Target: Phage protein, from Bacillota: MELTLNIYDHAVITKVYKAETYEIKFGTIEDLLEVLDIEKMNDEMELAKMVLQILPKVKPFLKDVFPGLTDEELRNTRIKEMVQVFIELFKYSVDEIKSIGTGEKN
Starting design, a two-helix minibinder: EEEEEEEEEEEEEEEEELEELIAFIEEFQSDFGKELQAEAERRGDKRLLRRAKILYVLAAILVVFALVELRAKRRKAKKKKKK

Every structure and every verdict below is a computational prediction; no binding was measured in an experiment.

## Variant 1: F28→L / R50→V / L62→F

The starting design is the first reference. On helix 1, F28 packs against the target's F90 and V94. On helix 2, R50 lies along target F26 and hydrogen-bonds to the backbone of I24, while L62 sits among target F86, I87 and F90. The variant shortens the first, makes the second nonpolar and enlarges the third.

The calculation strongly disfavors it, and the reference stays. No reliable pose emerges, so the new contacts can't be read. Valine cannot replace arginine's side-chain hydrogen bond, which may contribute, but the three changes can't be separated.

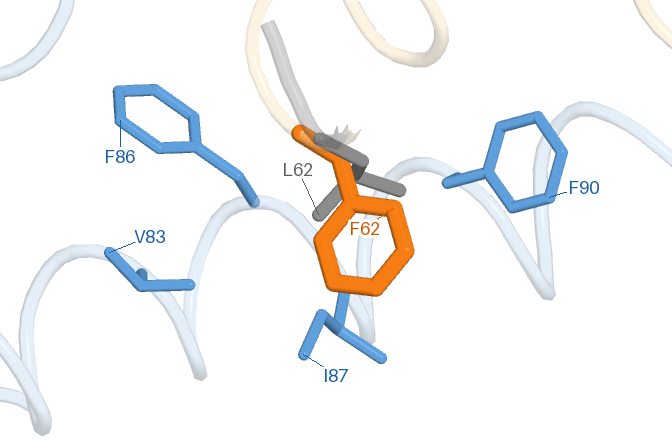
L62→F near target V83, F86, I87 and F90, with the old side chain gray, the new one orange and the target's residues blue. Here and below, any dashes link polar atoms that lie close in one sampled model; the text goes by what most predictions agree on, which may be fewer bonds.

## Variant 2: L58→K / F65→Y

Both residues are on helix 2 and face nonpolar surface: L58 touches target F61, L89 and F90, and F65 touches V83 and F86. The changes bring a positive charge to the first site and a hydroxyl group to the second.

This variant is also strongly disfavored by the calculation, and the model does not settle on a trustworthy pose. A likely reason is the cost of placing lysine's charge against leucine and phenylalanine, though the tyrosine may share the blame.

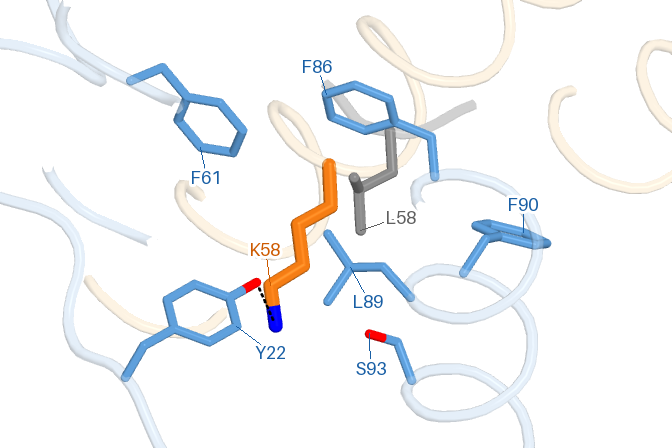
L58→K beside target Y22, F61, F86, L89, F90 and S93.

## Variant 3: I61→L / R71→Q

I61, midway along helix 2, packs on target F86. R71, farther along the same helix, rests against target L47. One change swaps two nonpolar side chains of equal size; the other removes a positive charge.

The calculation neither favors nor disfavors the result, so the reference is kept. L61 now reaches target L36 and I54 as well as F86, while Q71 makes only slight contact with E44 and L47. Perhaps a gain at one site offsets a loss at the other, but the pair can't show that.

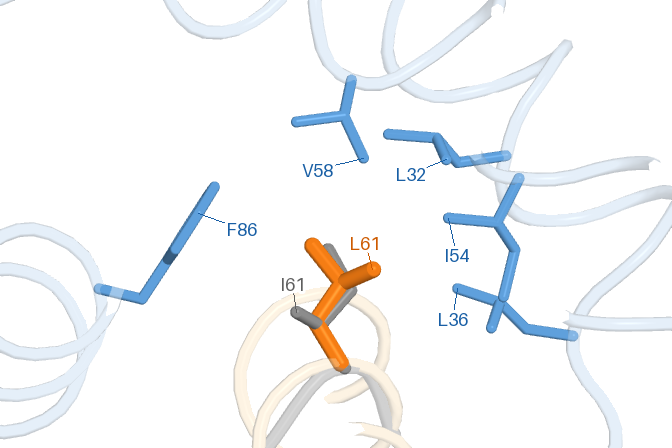
I61→L beside target L32, L36, I54, V58 and F86.

## Variant 4: E1→S / Y56→H / I61→L

The I61 change returns with two others. E1, in the loop at the binder's start, has no lasting target contact. Y56, on helix 2, packs on target L33, L36 and I38 and hydrogen-bonds to the backbone of I38.

Again the calculation sees essentially no difference, and the reference stays. H56 keeps L33 and I38 but loses L36 and the hydrogen bond; L61 touches L36 and F86. Histidine is a smaller aromatic ring, which may explain why part of the packing survives.

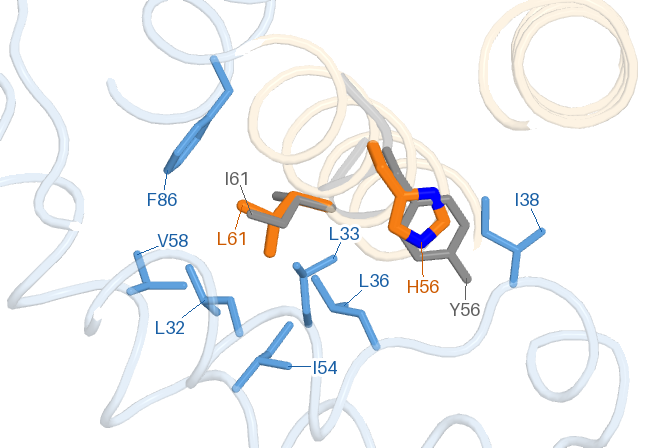
Y56→H and I61→L beside target L32, L33, L36, I38, I54, V58 and F86.

## Variant 5: R50→W / I61→W

Both changes introduce tryptophan, the largest side chain. R50 holds the backbone of target I24 and packs on F26; I61 packs on F86.

The calculation strongly disfavors this variant, leaving the reference in place. Its interface can't be modelled with confidence. Tryptophan's bulk may be too much for one or both sites, and the R50 change also gives up arginine's hydrogen bond.

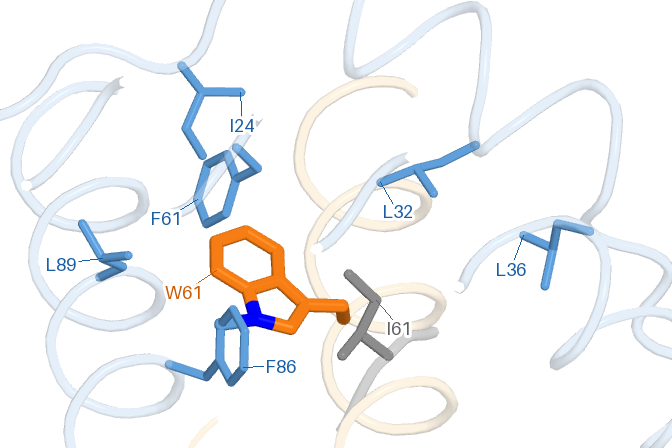
I61→W beside target I24, L32, L36, F61, F86 and L89.

## Variant 6: Q29→G / K53→W / I61→G

Q29, on helix 1, packs on target I38. K53, on helix 2, lies along target L33, and I61 covers F86. Two side chains are reduced to glycine while the third becomes tryptophan.

The verdict is strongly unfavorable, the predicted pose is unreliable, and the reference is unchanged. Glycine offers no side chain for packing and tends to loosen helices, a plausible cause here, although the tryptophan could matter just as much.

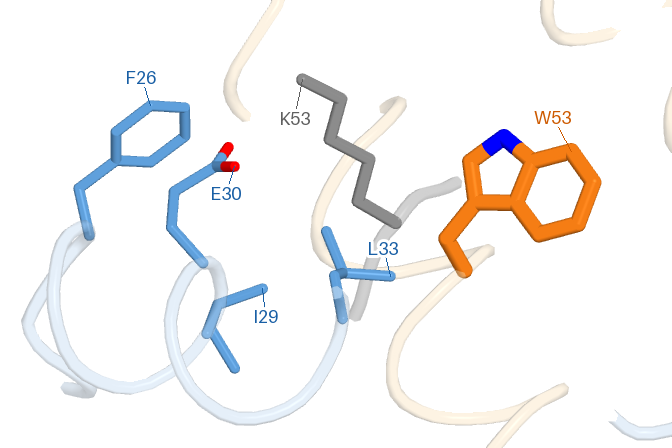
K53→W, laid onto the reference's pose, beside target F26, I29, E30 and L33.

## Variant 7: R51→K / R71→A

R51, on helix 2, forms a salt bridge with target E96 and packs on E96 and I97. R71 packs on target L47. The first change keeps the positive charge; the second trims the side chain to a methyl group.

By the calculation, this variant and the reference are about equal, so the reference remains. K51 retains the salt bridge and touches I97 and I100, whereas A71 has no lasting contact. Preserving the charge opposite E96 probably helps the variant hold level.

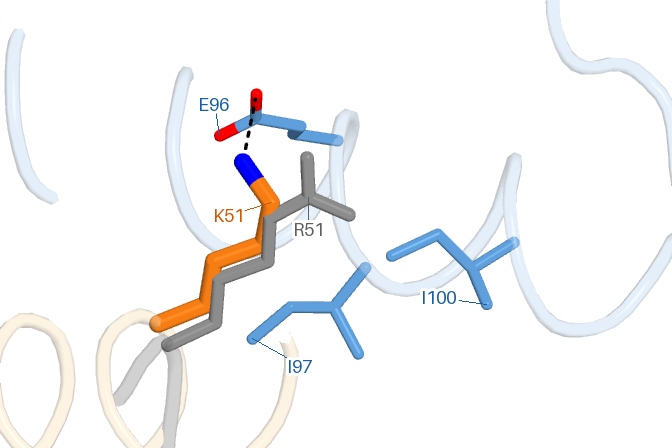
R51→K beside target E96, I97 and I100.

## Variant 8: F32→W / K53→W

F32, on helix 1, packs on target I97, and K53 packs on L33. Both become tryptophan.

The calculation strongly disfavors the pair and yields no dependable pose; the reference stands. Excess bulk is a reasonable suspicion. K53→W has now appeared in two strongly disfavored variants, but always with company, so its own effect remains unproven.

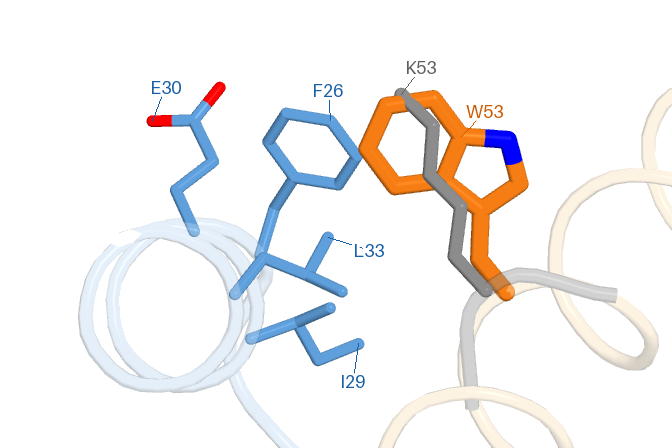
K53→W beside target F26, I29, E30 and L33.

## Variant 9: R50→L / L67→V

R50 contributes its hydrogen bond to the backbone of target I24 and its packing on F26. L67, toward the end of helix 2, packs on target M41 and L47. Leucine replaces the arginine, and valine shortens L67.

The outcome is close to neutral in the calculation, and the reference is retained. L50 only grazes F26 and I29, and V67 keeps L47 but not M41. The contacts look poorer without a matching penalty, and they don't explain why.

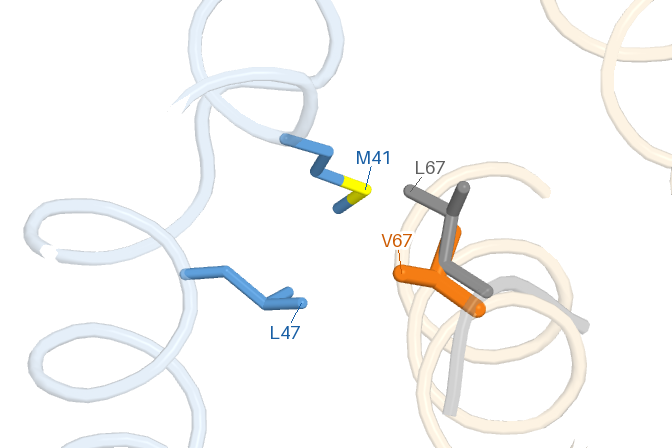
L67→V beside target M41 and L47.

## Variant 10: L58→F / V64→L

L58 packs on target F61, L89 and F90. V64, also on helix 2, packs on M41, L47 and I54. Each change enlarges a nonpolar side chain.

This variant is favored by the calculation and becomes the reference, carrying both changes forward. F58 keeps its old partners and adds Y22, I24 and S93; L64 adds M50 and V51. Elsewhere, the binder's E14 gains a salt bridge with target K80, while a few packing contacts disappear. The likely reason is greater nonpolar coverage, with credit shared between the two changes.

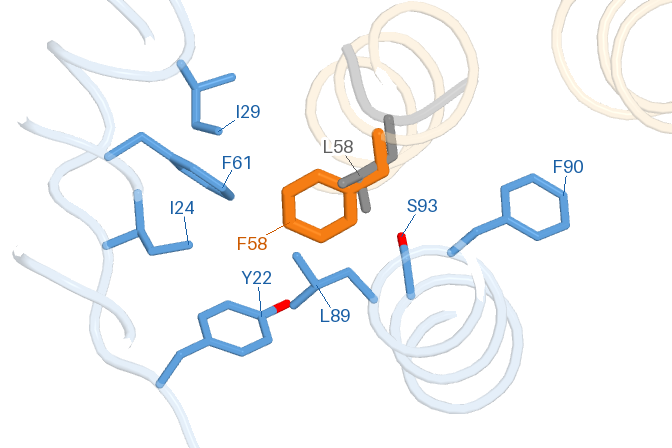
L58→F beside target Y22, I24, I29, F61, L89, F90 and S93.

## Variant 11: E2→P / I61→L

E2, near the start of helix 1, has no lasting target contact. In the new reference, I61 packs on target L32, L36 and F86. The I61 change is the one seen twice before, now on a different background.

The calculation favors this variant, and both changes enter the reference. L61 keeps its three partners and adds F61; P2 still touches nothing. The extra packing may help, but E2→P or the altered background could also account for the improvement.

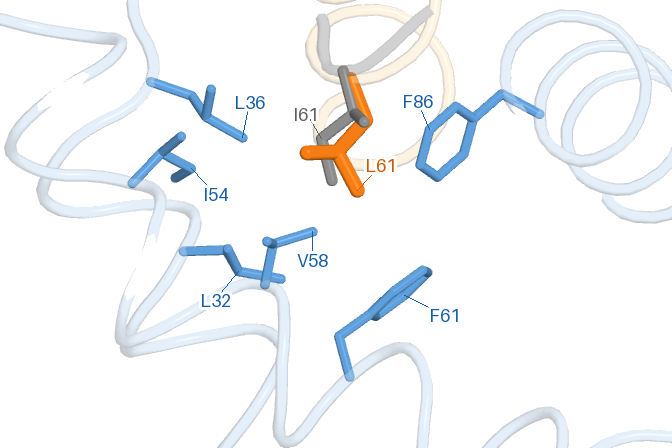
I61→L beside target L32, L36, I54, V58, F61 and F86.

## Variant 12: F28→Y / I54→L / L61→K

F28 packs on target F90 and V94, I54 on F26 and I29, and the newly adopted L61 on L32, L36, F61 and F86. The changes add a hydroxyl group, reshape a nonpolar side chain and introduce a charge.

The variant is strongly disfavored by the calculation, with no pose firm enough to interpret, and the reference holds. Lysine's charge among four nonpolar partners is the most obvious liability, though not an isolated one.

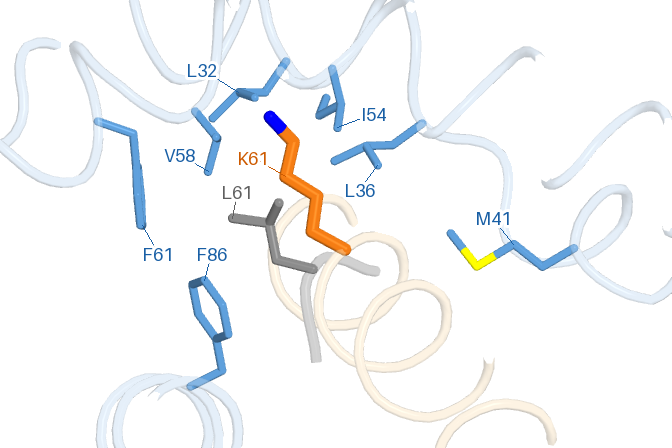
L61→K, laid onto the reference's pose, beside target L32, L36, M41, I54, V58, F61 and F86.

## Variant 13: L36→I / L67→V

The binder's L36, on helix 1, packs on target I97; L67 packs on M41 and L47. Both changes stay nonpolar.

Once more the calculation finds little to choose between variant and reference, and the reference stays. I36 still meets I97, and V67 again loses M41 while keeping L47. Similar polarity and size probably make these swaps tolerable.

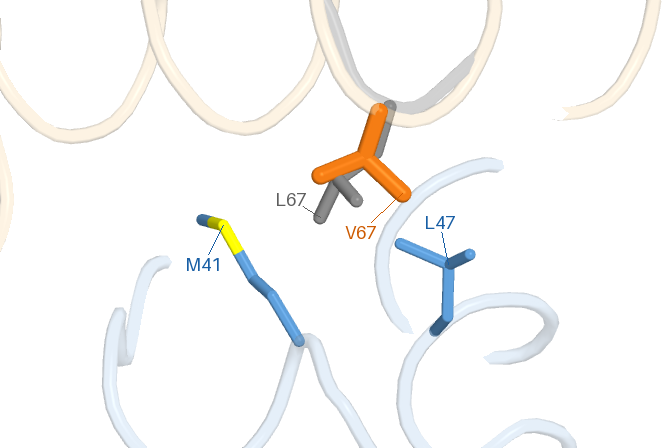
L67→V beside target M41 and L47.

## Variant 14: R50→F / L55→A

In the current reference, R50 packs on target F26, and L55, on helix 2, packs on F90 and I97. One side chain becomes aromatic and the other shrinks.

The calculation disfavors the variant, plainly but less severely than the worst so far, so the reference remains. F50 touches F26 and I29, but A55 has only faint contact with F90, S93 and I97. Lost nonpolar coverage at position 55 is a likely contributor.

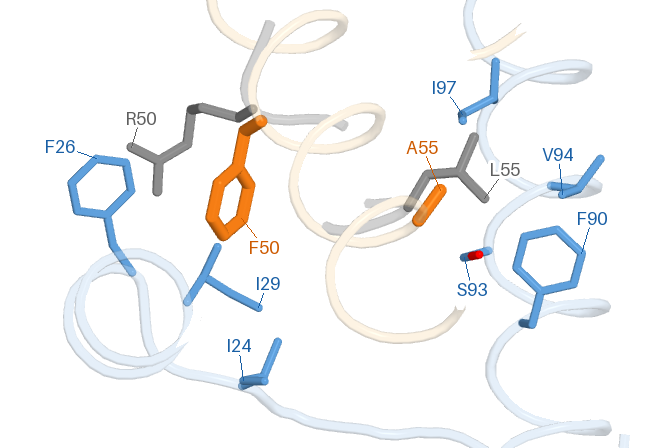
L55→A and R50→F beside target I24, F26, I29, F90, S93, V94 and I97.

## Variant 15: G33→L / L67→K / V68→L

G33, on helix 1, has no lasting target contact. L67 packs on target M41 and L47, while its neighbor V68 only brushes V51. The changes add a side chain, introduce a charge and lengthen a nonpolar group.

The calculation favors this variant, and all three changes join the reference. K67 still packs on M41 and hydrogen-bonds to N42; L68 now packs on V51. L33 touches no target residue. A polar partner for lysine and a longer reach for leucine plausibly help, but the shares are unknown.

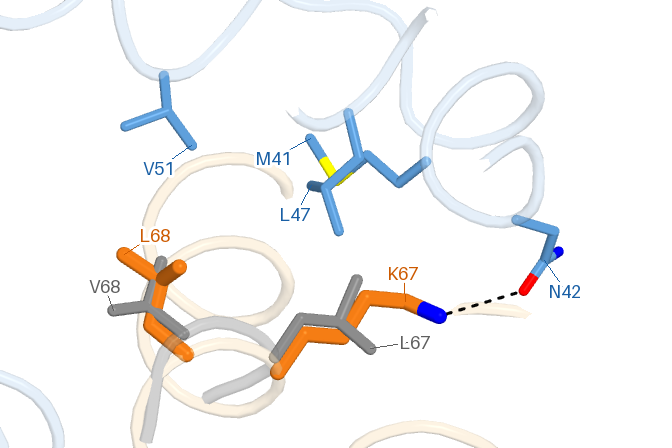
L67→K and V68→L beside target M41, N42, L47 and V51.

## Variant 16: K34→A / L64→I / K83→Q

K34, on helix 1, forms a salt bridge with target E39. L64 packs on M41 and I54, and K83, in the loop at the binder's end, has no lasting contact.

The calculation rates the variant about level with the reference, which is kept. A34 loses the salt bridge, Q83 remains free, and I64 packs on M41, M50 and I54. The similar nonpolar character of leucine and isoleucine may explain the tolerance at position 64.

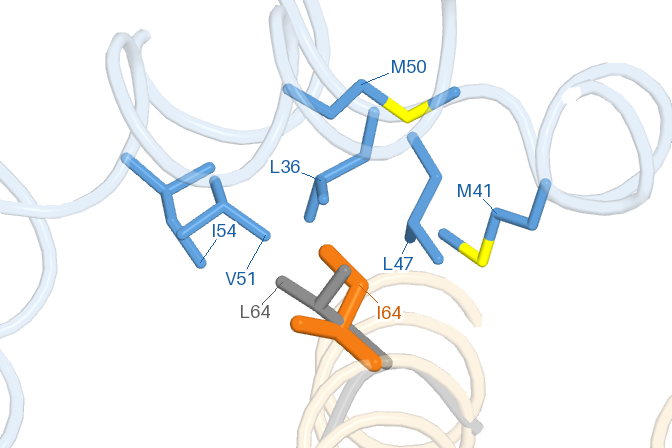
L64→I beside target L36, M41, L47, M50, V51 and I54.

## Variant 17: L21→F / Q29→W / V57→A

On helix 1, L21 packs on target I87 and Q29 on I38. On helix 2, V57 packs on I29, L32 and L33. Two side chains grow and one shrinks.

The calculation strongly disfavors the variant, and the reference stays. This time there is a pose to inspect: F21 and W29 have no lasting contact, and A57 keeps only L33. Lost packing at all three positions fits the verdict.

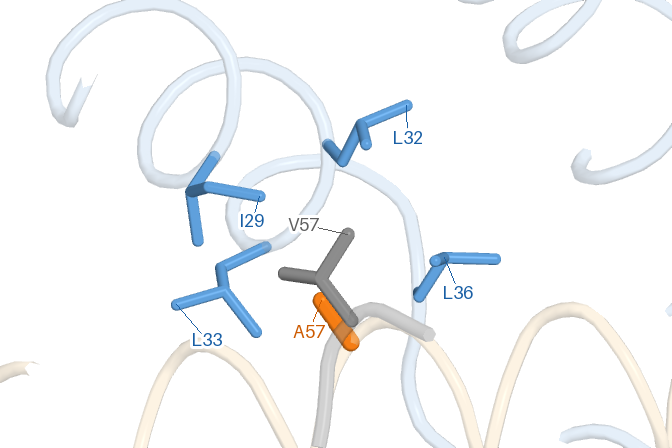
V57→A beside target I29, L32, L33 and L36.

## Variant 18: K53→V / E69→Y

K53 packs on target F26 and L33, and E69, near the end of helix 2, packs on K80. Valine shortens the first and removes its charge; tyrosine replaces the second's negative charge with an aromatic ring.

This variant is strongly disfavored by the calculation, so the reference is unchanged. V53 keeps F26 but loses L33, while Y69 touches I79 and K80. Losing a negative charge near K80 may hurt, but these modest contact changes don't explain so large an effect.

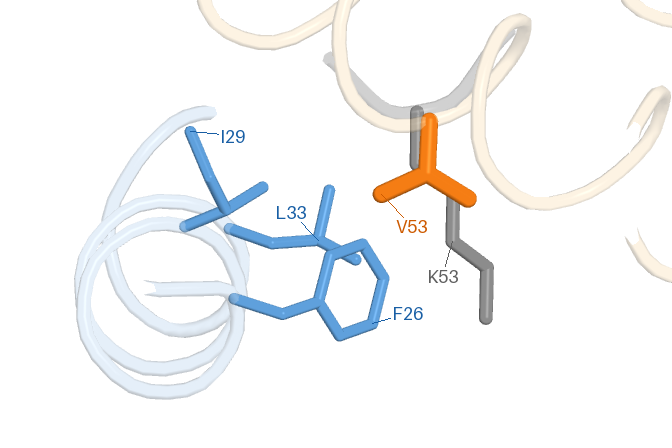
K53→V beside target F26, I29 and L33.

## The design that remains

The overall best is the reference set by variant 15, which the calculation strongly favors over the starting design. It carries E2→P, G33→L, L58→F, I61→L, V64→L, L67→K and V68→L.

Final design: EPEEEEEEEEEEEEEEELEELIAFIEEFQSDFLKELQAEAERRGDKRLLRRAKILYVFAALLVLFAKLELRAKRRKAKKKKKK

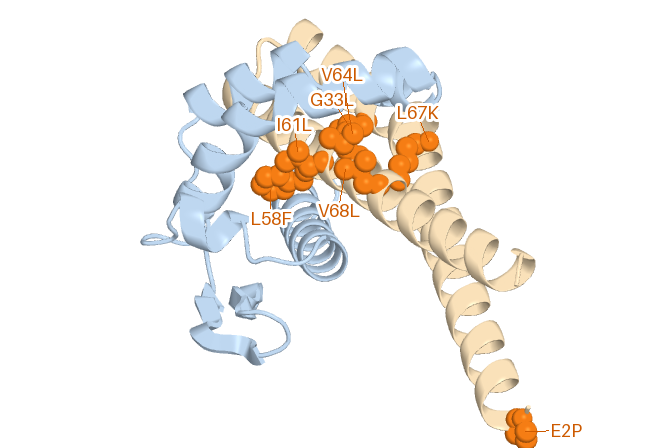
The whole final complex, with the target pale blue, the binder pale orange and the side chains that differ from the start shown as orange spheres.

## What this target wants from a binder

The predictions favor a helix 2 with a broad nonpolar face. Its center is F58, L61 and L62, set against target residues such as F61, F86 and F90, with L55 and V57 alongside and L64 and L68 extending toward M41, I54 and V51. Phenylalanine at 58 and leucine at 64 arrived together in a favored variant. Leucine at 61 was neutral twice before appearing in a favored one, and isoleucine at 64 was tolerated. On helix 1, F28 and L36 add nonpolar contacts with F90 and I97.

Charge belongs where the target can answer it. A positive side chain at 51 meets E96, and either arginine or lysine serves. K67 finds N42, although leucine and valine were also workable there. The K34 salt bridge and the R71 contact look less critical, since variants lacking them held level.

The predictions advise against lysine at 58 or 61, glycine at 61, and tryptophan at 50, 53 or 61. Shrinking 55 or 57 and altering K53 also look risky. Each of these warnings comes from changes made in combination, so each is a strong suspicion, not an isolated effect.